Researcher: The target is the ribbon-helix-helix protein CopG domain-containing protein.

Target sequence: MKELTFKSYDQFLQFNEHKAMEKAIMKGLQGDELVKFKLEFLQRAKTMWKEYDCDLWIQKHGYVIINVWKDGSGKRKVTRGRPKKLDSEKYLHTVHVRLDEETYRQLTNHCQENQIDVSEAIRVLIKTL

Starting minibinder sequence: SDEEVEEAKEIVREALKELYGPDAELVIDLEEVDDNFVGTVNLNGTITMDVDLDIPDPADGLPPSLLMRYVDEDGNPVMRIILIDFQN

Predicted structure:
């Protein structure tokens, strides 16, 4: 498994531009189809970088490690049966909290009563601030 | 679904055995959150990693990605992303 260390967004973008070109060539894309594929590939890579808060992590800790695993077996074929959410519908940030038992019970009771998951309950509560 | 969660666990197991070796002891706990599989992995009873597996539509051309956040045995915070380049 190849391991790379990225200290900036620009390094990540350069890596993904090279990767996008390799994929386009393997698909036999040329001309306008190649250009469109590269732009879409890069846009999705930028979205992943943002969703993982990689810029904030680099600011705090200096780098991100990226491993590239080429599964050469051909054994695993992964497909999703449902459409991905639009970027405007995705939740980009995760928070971790510890709750005492009473607070946790109040939260889970609220979720059950309103038939929502914990993340939605927290999002709703934050919007009232 | 439960079937998708078990498939996600298998993907994570295979990736981490490739990274840490076939003898790695992994306790994997995932749930589906939005379009991702999110949870924890315990490695060899020592390191607990926060993980997020994203499996994009194959038509998008991006590989699946496994985000890992943990503190290593030396106390250093680590963010690791495994890009899983399937030959499809």

Modeller: All structures and binding effects here are computed predictions, not laboratory measurements.

Researcher: In the binder's first helix, E14 forms a salt bridge with target R76 and touches W69, while E18 rests against target M1 and W69. After E14D/E18H, does predicted binding go down?

Modeller: No, it stays level, so the starting design remains the parent. H18 keeps the same partners, while the shorter D14 loses the salt bridge and only grazes target W69. That bridge seems dispensable, at least alongside H18.

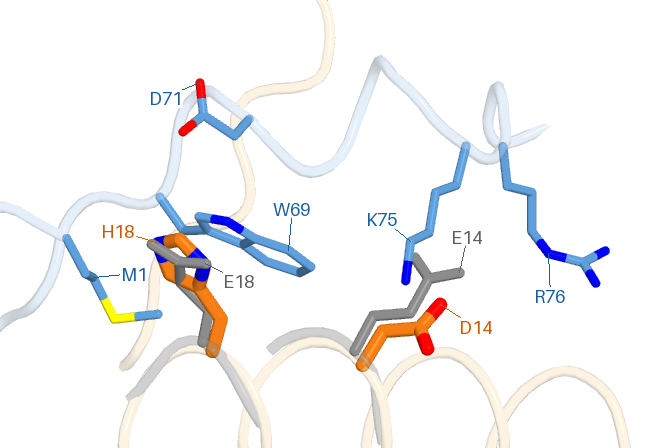
E14D/E18H near target M1, W69 and R76, with old side chains in gray, new ones in orange and target residues in blue. These views use one predicted model apiece and draw its polar contacts as dashes; a bond that most other predictions lack is treated as absent in the text.

Researcher: Binder P77, in strand 6, lies against target W57 and H61. Would P77E count as affinity-maturing in the predictions?

Modeller: No, it erodes predicted affinity. Glutamate hardly reaches either ring, and binder M79 loses its backbone hydrogen bond to target I65. Looser ring contact and strand pairing may explain the drop.

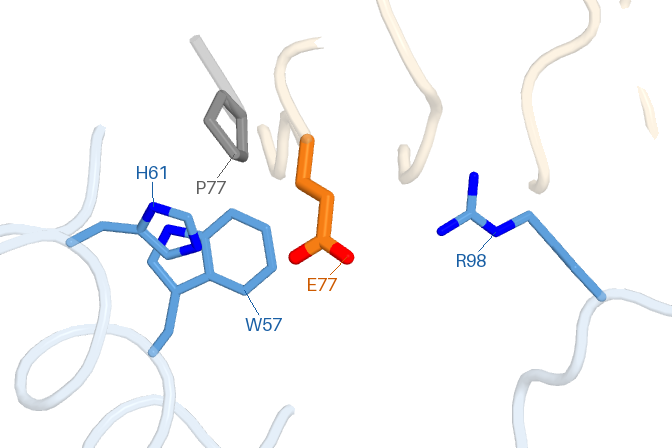
P77E beside target W57, H61 and R98.

Researcher: Further along that strand, L83 contacts target F15 and I66 and pairs with the backbone of N67 and W69. Estimate whether L83M improves, impairs or maintains binding.

Modeller: It likely maintains predicted binding. Methionine gives up target F15 but keeps I66 and the backbone pairing, so another hydrophobic side chain of similar size appears adequate. The parent is unchanged.

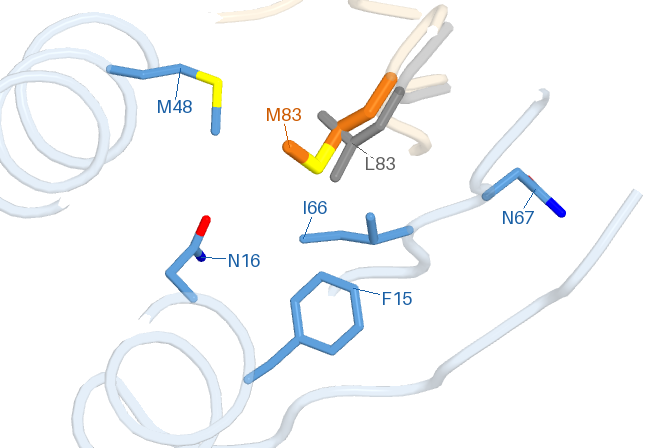
L83M among target F15, M48, I66 and N67.

Researcher: Could P77F, replacing the proline against target W57 and H61 with an aromatic ring, weaken the modelled interaction?

Modeller: Unlikely; it is predicted to stay similar, and the parent keeps proline. Phenylalanine retains both contacts, which suggests that these target rings accept nonpolar partners of quite different shapes.

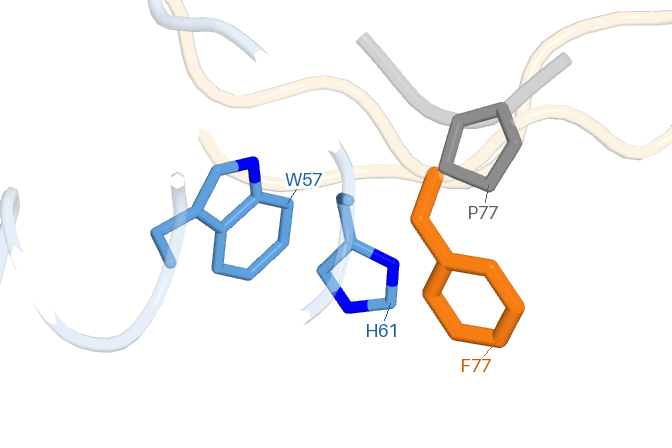
P77F with target W57 and H61.

Researcher: Binder E18 touches target M1 and W69, and loop residue I55 leans on target V78 and R80. How does predicted binding shift, if at all, with E18D/I55A?

Modeller: It doesn't shift appreciably, and neither mutation is kept. D18 holds its contacts and adds a hydrogen bond to target W69, while A55 scarcely reaches its neighbours. Binder P56 and P58 now meet target R44 and V78, respectively, perhaps offsetting the missing isoleucine.

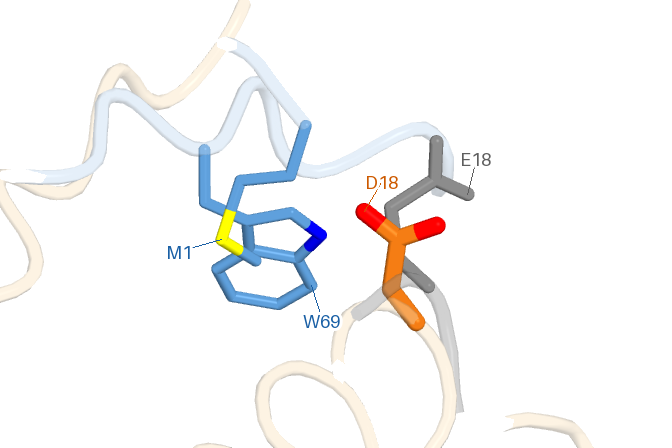
E18D next to target M1 and W69.

Researcher: Binder I82, in strand 6, sits against target M1. After I82N, does computed binding go down?

Modeller: Yes, it is predicted to fall. Asparagine trades target M1 for a hydrogen bond to N67 and contact with W69. Binder D85 also loses its backbone bond to target W69 and its contact with K70. The new polar bond apparently cannot repay the lost hydrophobic contact and pairing.

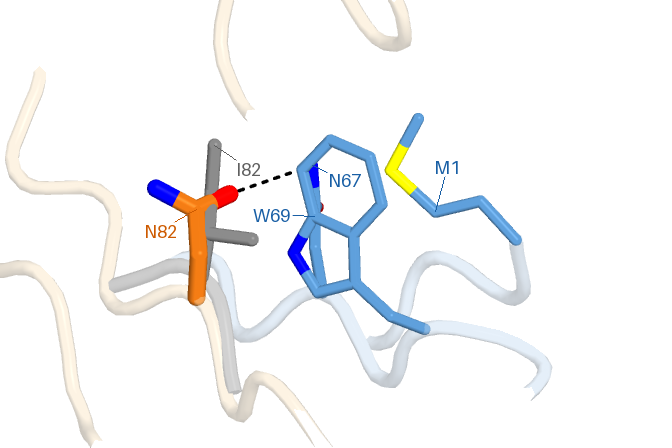
I82N near target M1, N67 and W69.

Researcher: Binder M79, also in strand 6, nestles against target W57 and V64 and pairs with the backbone of I65. Would M79Y be expected to mature affinity?

Modeller: No, predicted affinity erodes. Tyrosine keeps those contacts and adds a hydrogen bond to the backbone of target Y52. However, binder D60 and D85 lose salt bridges to target R44 and K23, and binder L62 leaves target F41. Accommodating the rigid ring may disturb distant contacts.

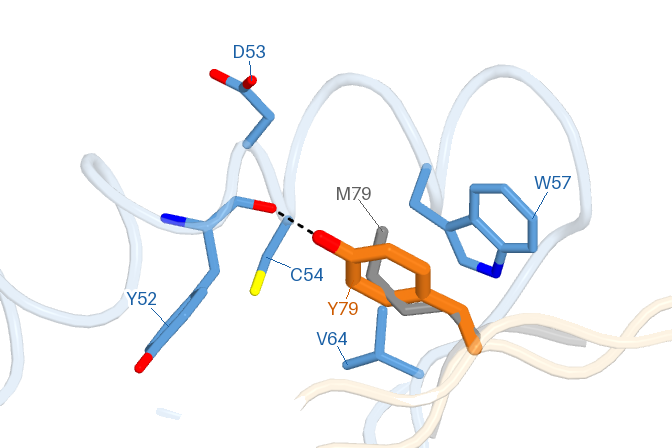
M79Y among target Y52, W57 and V64.

Researcher: Binder I55 contacts target V78 and R80, and the M79 side chain contacts target W57 and V64. Estimate whether I55D/M79G improves, impairs or maintains binding.

Modeller: It likely impairs predicted binding severely. No reliable bound arrangement emerges, so the new contacts are unknown. Glycine removes a hydrophobic side chain and can loosen a strand, while aspartate puts charge beside a valine; either could contribute.

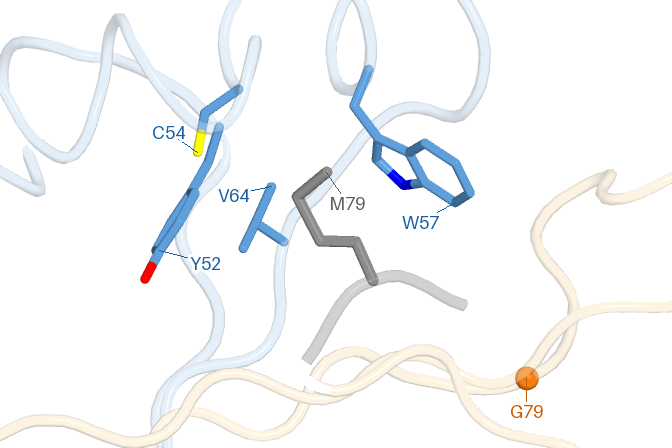
M79G laid onto the parent's pose, with target Y52, W57 and V64.

Researcher: Could I55D/M79V, changing those same contacts with target V78, R80, W57 and V64, weaken the modelled interaction?

Modeller: Yes, it is predicted to weaken greatly. D55 still touches target V78 and hydrogen-bonds to the backbone of T79 and R80. V79 keeps target W57 and the I65 pairing but loses V64. Binder D60 also loses its bridge to target R44, and L62 its contact with target F41. Valine may be too short, although neither mutation is tested alone.

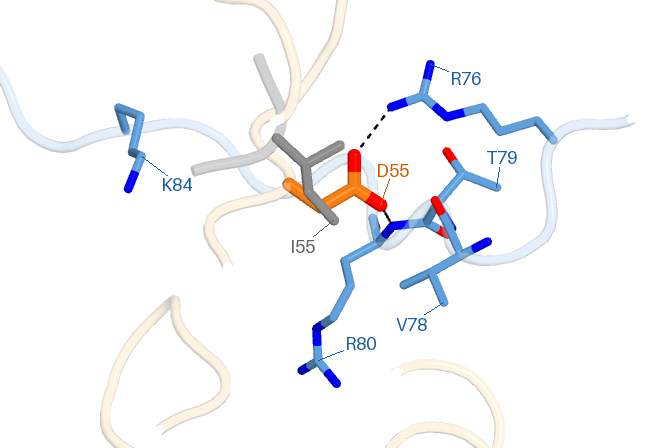
I55D beside target V78, T79 and R80.

Researcher: Binder L19, in the first helix, touches target M1. Binder R80, in strand 6, forms a salt bridge with target E3, lies along I65 and hydrogen-bonds to N67. How does predicted binding shift with L19F/R80A?

Modeller: It shifts sharply downward, and the binder's placement is too uncertain to assign contacts. Alanine cannot supply arginine's charge or reach, a plausible cause, but crowding by F19 could also matter.

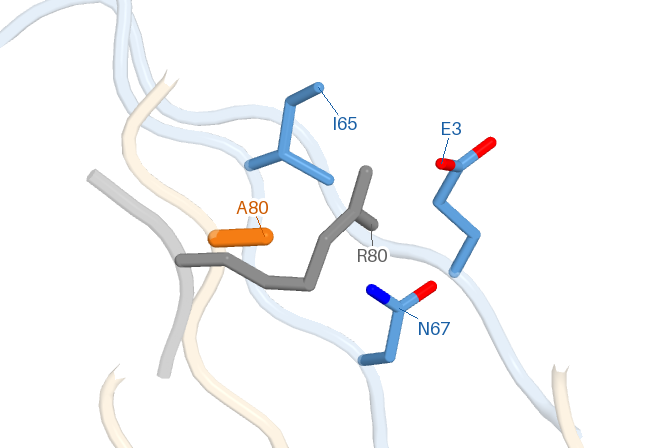
R80A with target E3, I65 and N67.

Researcher: Binder M79 lies against target W57 and V64 and pairs with I65. After M79W, does predicted binding go down?

Modeller: Yes, it goes down. Tryptophan keeps these contacts, but the binder moves on the target. As with tyrosine, binder D60 loses its bridge to target R44, and L62 leaves target F41. This site seems to suit flexible methionine better than a bulky ring.

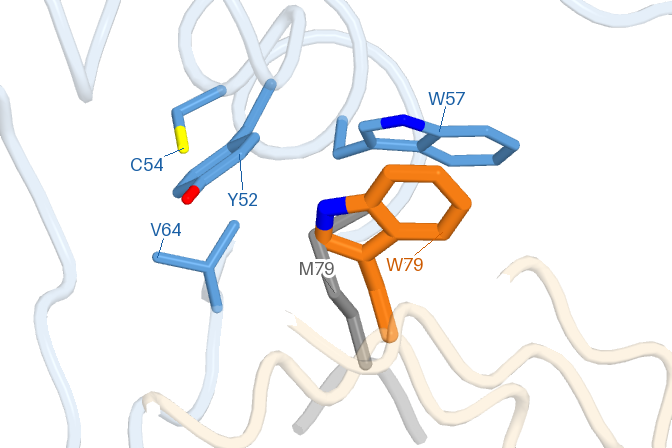
M79W among target Y52, W57 and V64.

Researcher: Binder I84, in strand 6, touches target W69, and the terminal N88 touches target K77. Would I84L/N88Q be predicted to mature affinity?

Modeller: No, computed affinity stays flat, and the parent stands. L84 still meets target W69, while Q88 leaves target K77 and just brushes M26. The conservative swap appears to preserve the strand's role, and the tail seems adaptable.

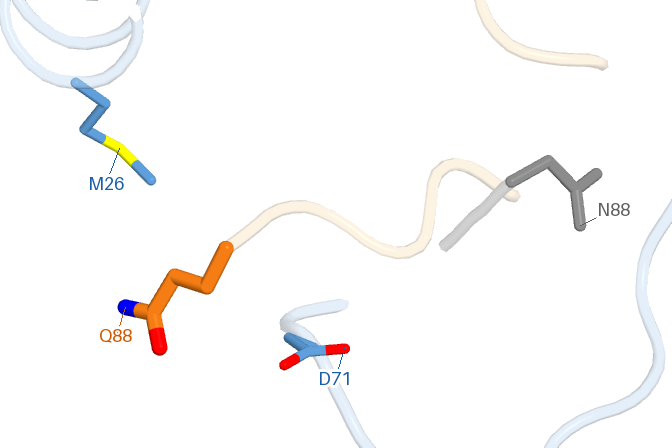
N88Q near target M26 and D71, with the old binder laid onto the new pose.

Researcher: Binder loop residue P58 only skims target T79 and R80, whereas the binder's own R80 engages target E3, I65 and N67. Estimate whether P58S/R80D improves, impairs or maintains binding.

Modeller: It likely impairs predicted binding greatly, leaving no dependable model of the complex. Aspartate could repel target E3. Both designs that remove this arginine fare much worse, which points to its importance, though each carries another mutation.

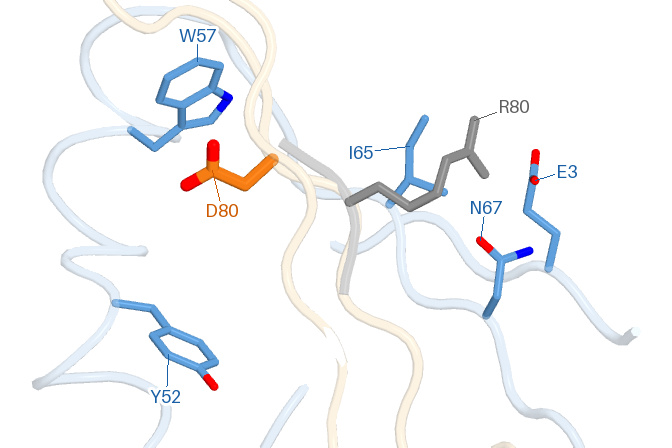
R80D laid onto the parent's pose, with target E3, I65 and N67.

Researcher: Binder loop residue D35 rests on target K85, and S65, in strand 5, hydrogen-bonds to target Y52. Could D35P/S65P weaken the modelled interaction?

Modeller: Yes, a large loss is predicted, with no trustworthy placement of the binder. Proline lacks serine's hydroxyl and a backbone amide hydrogen, so it could disrupt both that bond and the strand. Stiffening the loop at position 35 may contribute too.

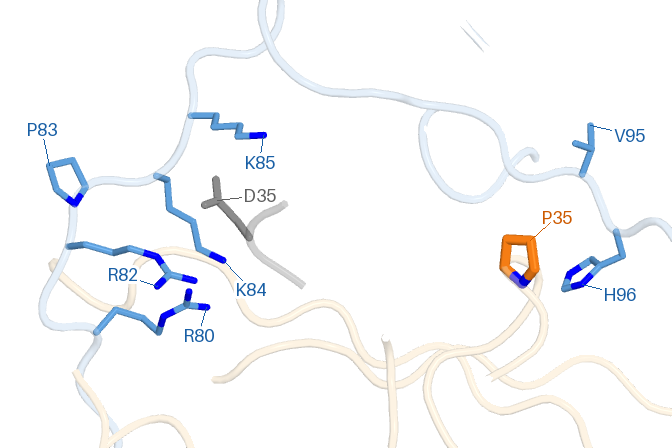
D35P laid onto the parent's pose, with target R80, K84 and K85.

Researcher: Neither binder D50, in strand 4, nor loop residue P63 has a consistent target contact. How does predicted binding shift with D50E/P63F?

Modeller: It doesn't shift, so the starting design is still the parent. E50 finds no steady partner. F63 reaches target F41, but that aromatic contact apparently brings no net gain in this design.

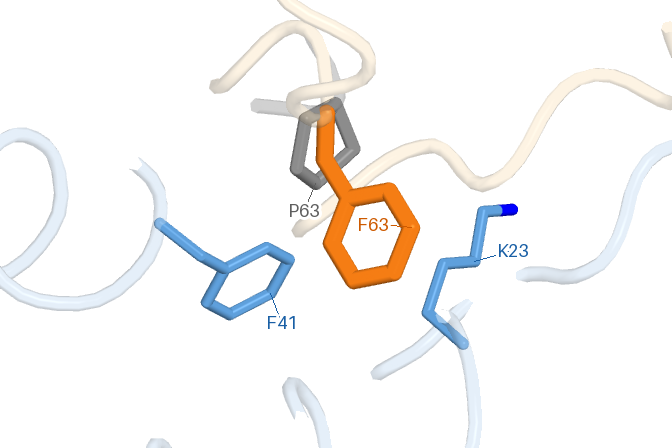
P63F near target K23 and F41.

Researcher: In the parent, P63 has no regular partner and P77 lies against target W57 and H61. After P63F/P77E, does predicted binding go down?

Modeller: No, it goes up instead, and this design becomes the parent. F63 contacts target K19 and F41, and its backbone hydrogen-bonds to R44. E77 touches target W57 and forms a salt bridge with K60. Binder D54 replaces D60 as the salt-bridge partner of target R44, while binder M79 loses target V64 and the I65 pairing. Since P77E alone is unfavorable and P63F with D50E is neutral, the mutations may cooperate by reseating the interface.

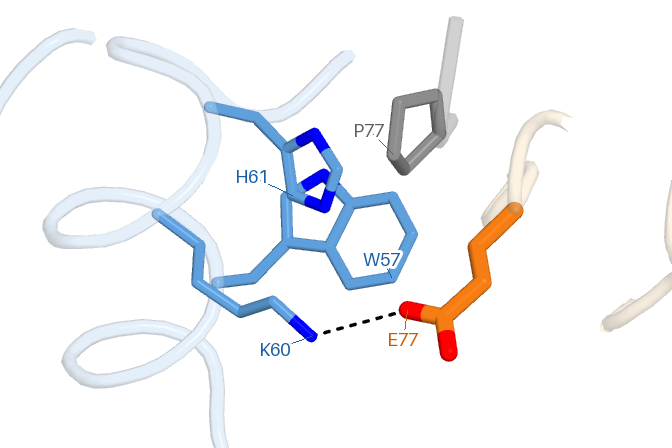
P77E with target W57, K60 and H61.

Researcher: In this new parent, P64 in strand 5 only grazes target R44. Would P64G be expected to mature affinity?

Modeller: Yes, predicted affinity improves, and the mutation is kept. G64 also hardly touches target R44, so local contacts don't explain the gain. Farther away, binder E4 and E7 gain hydrogen bonds to the backbone of target R80 and K77, while F63 loses target K19 and S65 loses a bond to target R44. Glycine's flexibility may let the binder settle differently.

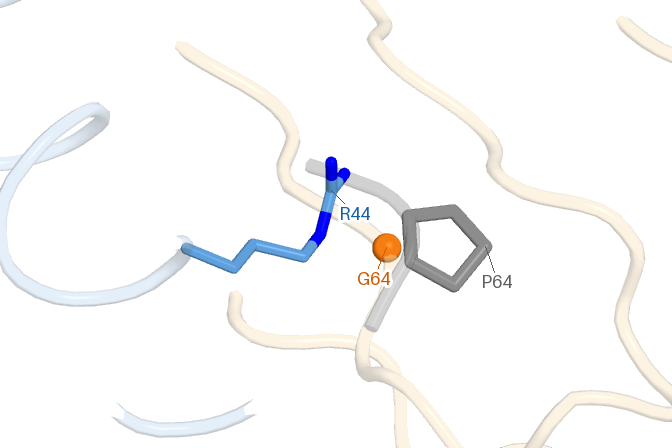
P64G beside target R44.

Researcher: Which design is best overall?

Modeller: The one carrying P63F/P64G/P77E, which is predicted to bind far better than the start, with a confidently modelled interface.

Final sequence: SDEEVEEAKEIVREALKELYGPDAELVIDLEEVDDNFVGTVNLNGTITMDVDLDIPDPADGLFGSLLMRYVDEDGNEVMRIILIDFQN

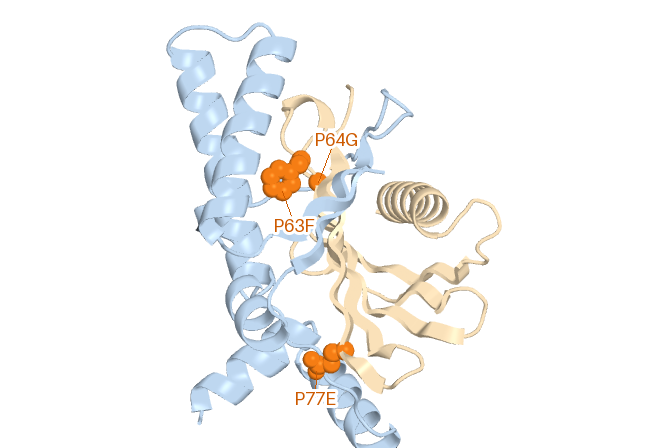
The whole final complex, with the target in pale blue, the binder in pale orange and the side chains changed by P63F/P64G/P77E as orange spheres.

Researcher: What does this target want from a binder?

Modeller: The predictions favor a strand that pairs with the target's backbone, through binder I81, L83 and D85 against target N67, W69 and D71. Along it, they favor methionine at 79 against target W57, isoleucine at 82 against target M1, and leucine or methionine at 83 against target I66. Complementary charges accompany these: binder R80 meets target E3, and binder D85 meets target K19 and K23.

Beyond that strand, they favor hydrophobic L62 and F63 against target F41 and R44, followed by a flexible glycine at 64, with the S65 hydroxyl retained for target Y52. Glutamate at 77 is favored only together with F63.

They disfavor aromatic rings at binder position 79 and asparagine at 82. Shrinking M79 alongside I55D, replacing binder R80, and putting prolines at 35 and 65 accompany the largest predicted losses, although those paired mutations leave each one's share uncertain.